Side-chain changes in a minibinder against an aphid aralkylamine N-acetyltransferase

The target is aralkylamine N-acetyltransferase from Aphididae: MDEIKNTKVSINVVPITDNDKQVVMNSVKQYFFRDEPLCASLGLMEEKESVTQLENFCTDILQNGVSFMAVSAETGEMMGASLNTTLCRDNEIKKYSDENNDKSSKYNDIMVFLDKSERDIDVFGQYPNIDRIMELKIITVNEAYRGQGVCKALIDKSKELALEIGCQMIYVECSSHFTAKAVERFEFQCIYSLSYTDYVNKQGDVVFKTQFPHKYFKVHVLLL

The starting binder, the first template, is: MSEEEKAREELRKEAREFLKKKGLDIPAPEGDELLLQAFDAAVLVLAIAFSEEEAKERFKKLYDKLQAAKDDEGRAEVKDEADALVADFM

All structures and outcomes here are computed predictions, and none has been measured in a laboratory.

If V86F and F89K are introduced into the binder, binding is predicted to weaken. In the template's fourth helix, V86 rests against target F178 and K181, while F89 lies against target R146 and F178. The candidate has no reliable pose. A bulky ring at 86 may crowd the site, or lysine at 89 may be repelled by R146.

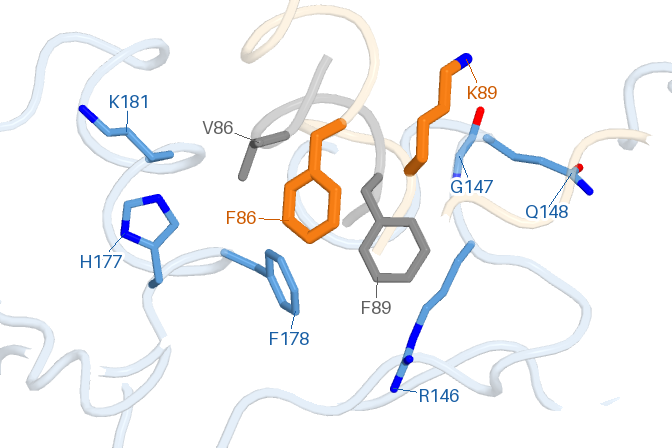
F89K and V86F, laid onto the template's pose near target R146, F178 and K181, with old side chains gray, new ones orange and target residues blue. These views use one predicted model apiece and draw its polar contacts as dashes; only those that persist from model to model count as bonds in the text.

When introduced into this binder, M90F impairs predicted binding. The terminal methionine fits against target C151, F178 and A182, whereas the candidate cannot be placed with confidence. A flexible side chain may suit this hydrophobic patch better than a rigid ring.

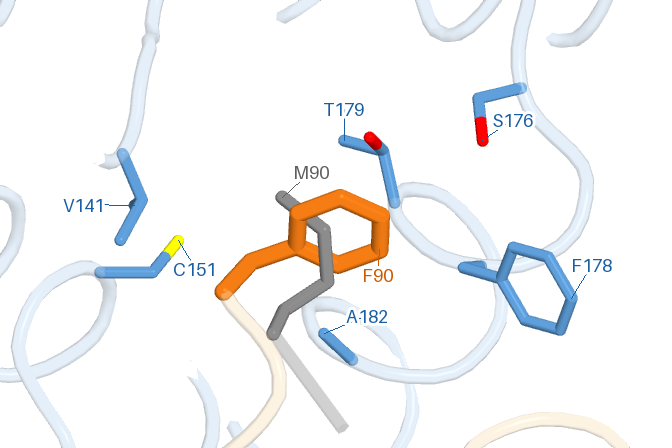
M90F beside target C151, F178 and A182.

According to the structural model, E4V with K79H decreases binding. Binder E4, in the first helix, only grazes target Y216, and K79 sits near the like charge of target K181. Easing that repulsion might seem helpful, but no dependable pose emerges, and the old contacts do not explain the loss.

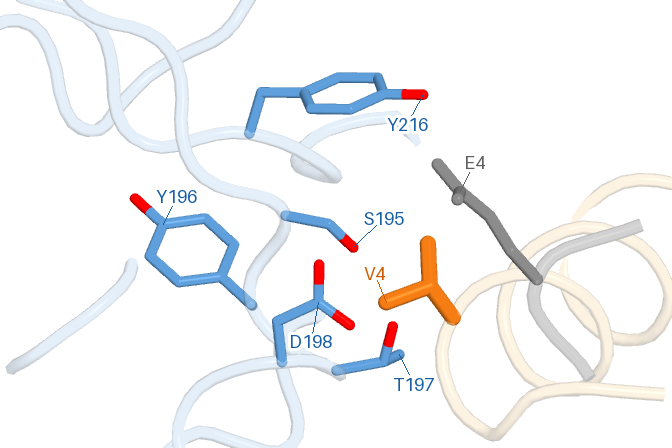
E4V, laid onto the template's pose near target T197, D198 and Y216.

Once F89Y is in the sequence, predicted affinity is much higher. The tyrosine still lies against target R146, although the contact with F178 and the backbone hydrogen bond to G147 drop away as the pose shifts. Binder L44 moves from target F212 to H177 and F178, and binder E14 reaches target K215. An aromatic ring with a polar hydroxyl plausibly suits the neighboring arginine, though the gain may owe much to the repositioning. This candidate becomes the template.

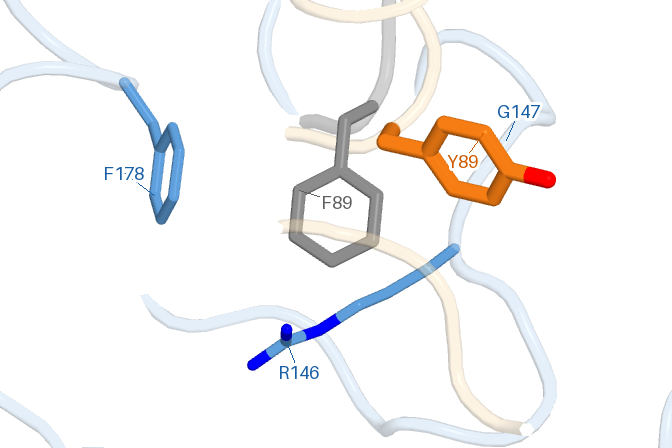
F89Y beside target R146, G147 and F178.

The predicted outcome of S51A is a large loss in engagement of the target. Binder S51 lies in the loop before the third helix and has no lasting contact with the target, yet the candidate lacks a credible pose. The contacts offer no explanation, though the serine hydroxyl may stabilize the start of that helix.

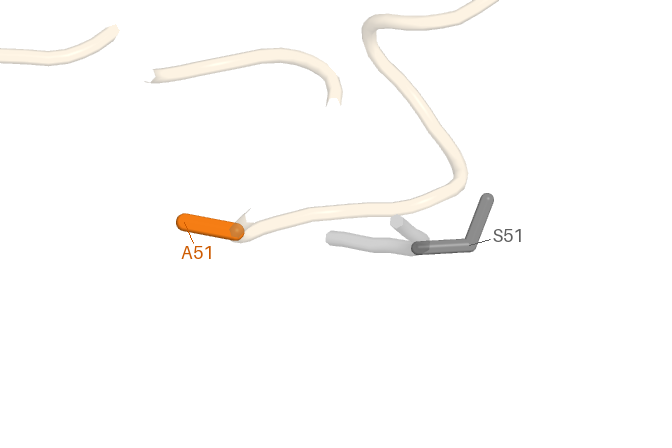
S51A, laid onto the template's pose, with no target residue close enough to draw.

Where F50L and K79E are made, the binder's predicted affinity falls sharply. Binder F50, in the same loop, has no stable target contact, and glutamate at 79 could in principle attract target K181. The pose nevertheless becomes uncertain. Losing the ring may disturb the binder's own packing, but the two effects cannot be separated.

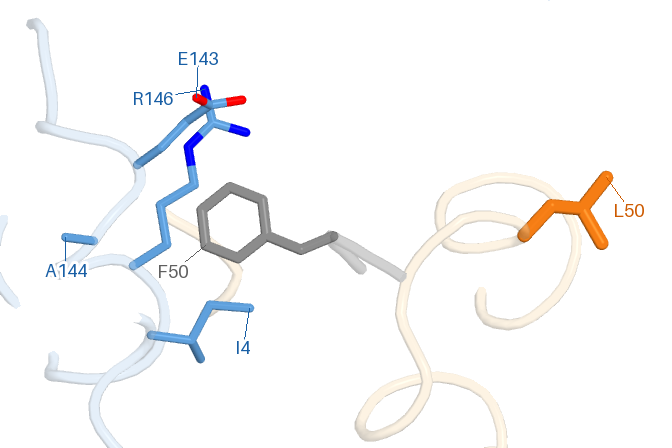
F50L, laid onto the template's pose near target I4, E143 and R146.

If A7E, F50Y and E52P are introduced, binding is expected to weaken greatly. In the binder's first helix, E7 keeps the alanine's contact with target Y216 and adds a hydrogen bond to S193 and a salt bridge with K218. Positions 50 and 52 stay off the interface, but binder A15, L44 and A47 lose their contacts with target F212, H177 and F178, respectively. The changes around the loop may alter how the helices meet the target.

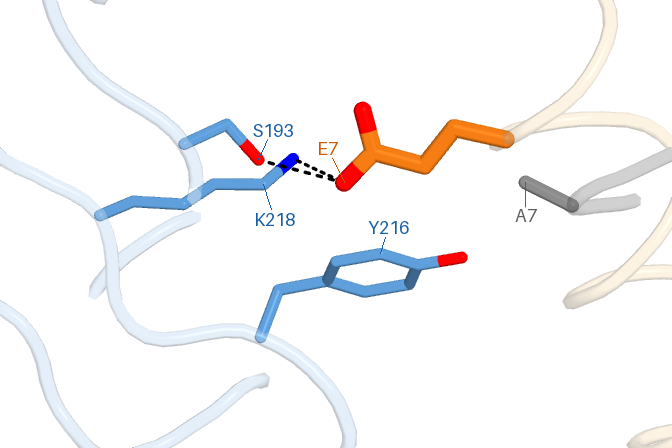
A7E beside target S193, Y216 and K218.

When introduced together, A7E, Q37E and V86I improve predicted binding. Binder E7 again engages target S193, Y216 and K218, which suggests that F50Y or E52P lay behind the previous loss. Position 37, in the second helix, remains out of contact. I86, like the valine, rests on target F178, perhaps covering the ring more fully, and binder L44 gains contact with target K181. No single change can be credited, and all three pass into the template.

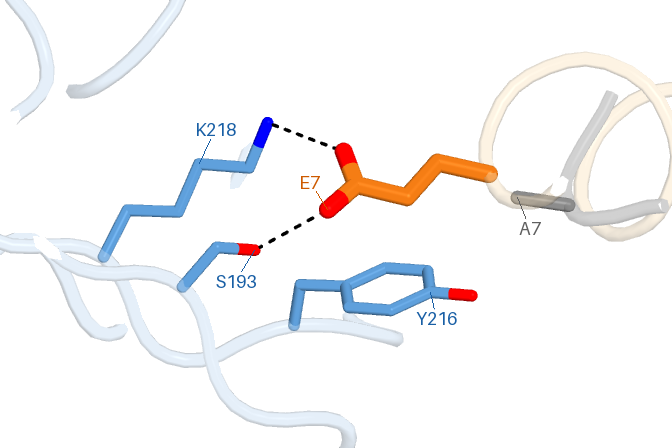
A7E beside target S193, Y216 and K218.

According to the structural model, E10F, E14Y and D83E greatly decrease binding. In the first helix, E10 hydrogen-bonds to target Y216 and E14 forms a salt bridge with target K215. Their aromatic replacements both lie against target F212 but supply neither interaction, and binder A15 and V43 lose that ring. E83 retains the salt bridge with target K181 but loses the aspartate's contact with R185. The new rings may displace useful packing while sacrificing polar partners.

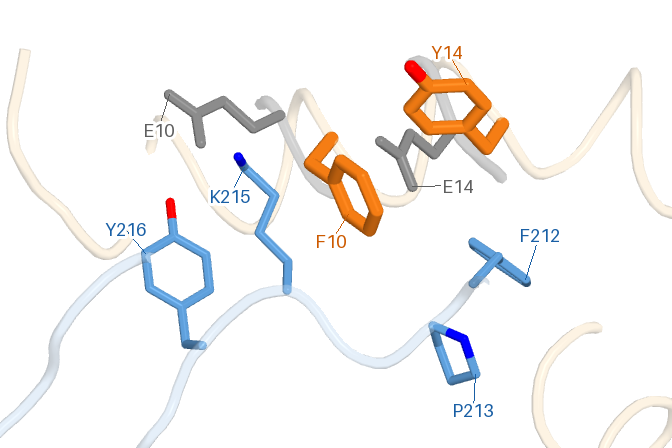
E10F and E14Y beside target F212, P213, K215 and Y216.

Once D40S and L44A are in the sequence, predicted affinity is higher. In the second helix, L44 contacts target H177, K181 and P213, whereas A44 settles on F212 and P213. S40 brushes F212, where the aspartate had no steady contact. Binder A47 gains target P213, and D83 and I86 now pack against target K181. Smaller side chains may let the helices seat more closely, even though binder E7 loses its target contacts. Both changes join the template.

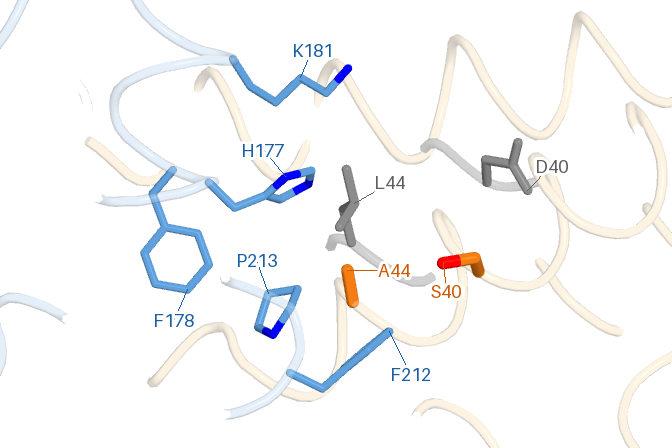
L44A and D40S beside target H177, K181, F212 and P213.

The modelled outcome of L11E, F18Q and E54R is a loss in engagement. Binder L11 lies along target K215, which the glutamate scarcely reaches. Q18 still meets target F212, but with a polar amide in place of a ring, and binder A15 and A44 lose contact there. R54, in the third helix, gains a salt bridge with target E3, which apparently cannot offset the thinner hydrophobic packing.

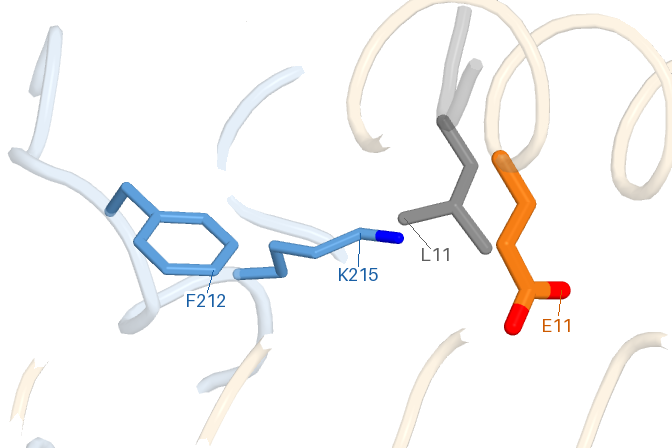
L11E beside target F212 and K215.

Where A87I and Y89M are made, predicted affinity slips. In the current template, Y89 hydrogen-bonds to target R146 and lies against both R146 and F178. Methionine keeps the backbone hydrogen bond to target G147 and still touches R146, but gives up the hydrogen bond to the arginine and the F178 contact. I87 adds target A182 to the alanine's partners, K181 and R185, while binder A47 and I86 lose contacts. Either the missing ring or the added bulk could be responsible.

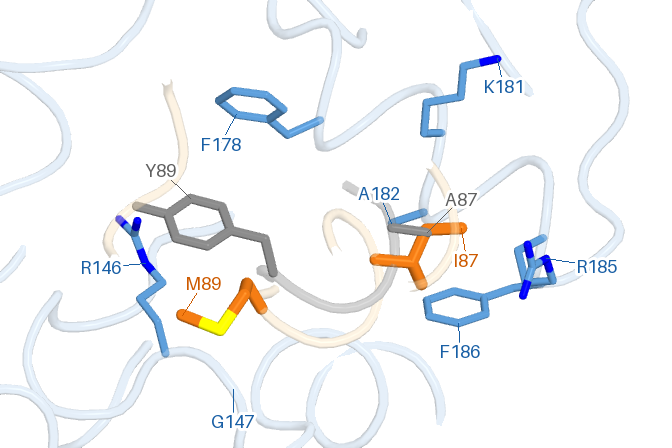
Y89M and A87I beside target R146, F178, K181, A182 and R185.

If Y89W is introduced, binding is predicted to stay about the same. Tryptophan preserves the packing against target R146 and F178 and the backbone hydrogen bond to G147, losing only the hydrogen bond to R146. That bond therefore seems dispensable when a larger ring fills the site. The template retains tyrosine.

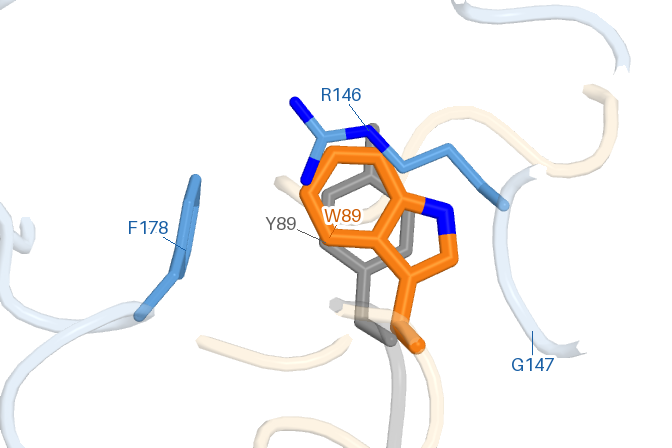
Y89W beside target R146, G147 and F178.

When introduced into this binder, V43A and M90F impair predicted binding. A43, in the second helix, still touches target F212 but offers less surface than valine. F90 keeps the backbone hydrogen bond to target C151 and the packing on C151 and F178, but exchanges A182 for V141 and R146. As M90F alone was also unfavorable, the ring probably fits less well, although V43A may contribute.

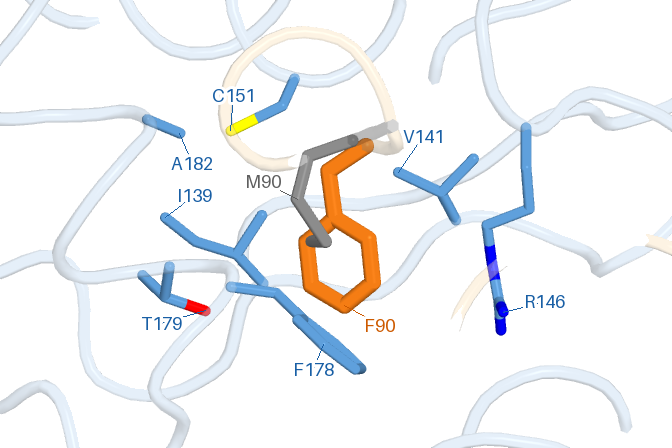
M90F beside target V141, R146, C151, F178 and A182.

According to the structural model, I86Q with A87F greatly decreases binding. Q86 stays on target F178 and hydrogen-bonds to H177, but loses the isoleucine's contact with K181. F87 also leaves K181, lying instead against A182, R185 and F186, and the salt bridge between binder D88 and target R185 disappears. A polar group at 86 and a large ring at 87 may together unseat the end of the helix.

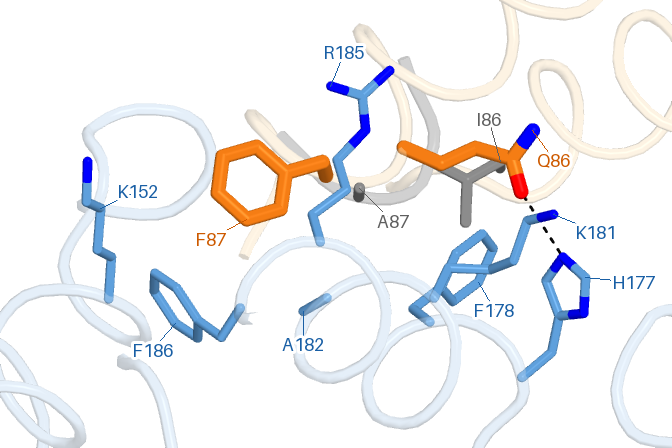
A87F and I86Q beside target H177, F178, K181, R185 and F186.

The best design carries A7E, Q37E, D40S, L44A, V86I and F89Y. It has a confidently modelled interface and is predicted to bind far better than the start. Its sequence is: MSEEEKEREELRKEAREFLKKKGLDIPAPEGDELLLEAFSAAVAVLAIAFSEEEAKERFKKLYDKLQAAKDDEGRAEVKDEADALIADYM

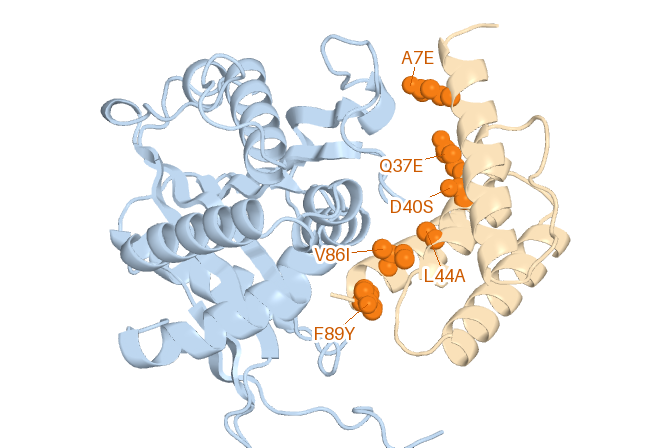
The final complex, with the target pale blue, the binder pale orange and side chains that differ from the start as orange spheres.

The predictions favor a binder that covers two patches of this target. Around target R146, C151, F178, K181 and R185, they favor tyrosine or tryptophan at binder position 89, the one site where a single change brings a large gain, and flexible methionine at 90. The best design supports these with aliphatic I86, small A87, and acidic D83 and D88 paired with target K181 and R185. Around target F212, P213 and K215, the predictions favor hydrophobic L11, F18 and V43, small residues at 15, 40, 44 and 47, and acidic E14, although the evidence here comes from grouped changes and modelled contacts.

The predictions disfavor phenylalanine at 90 and alanine at 51, despite the latter lying off the interface. Less certainly, they argue against bulk at 87, aromatic or polar residues at 86, rings at 10 and 14, polar replacements at 11 and 18, and changes at 50, 52 or 79. An added salt bridge or hydrogen bond is no guarantee of better predicted binding, particularly when packing on target F178 or F212 is lost alongside it.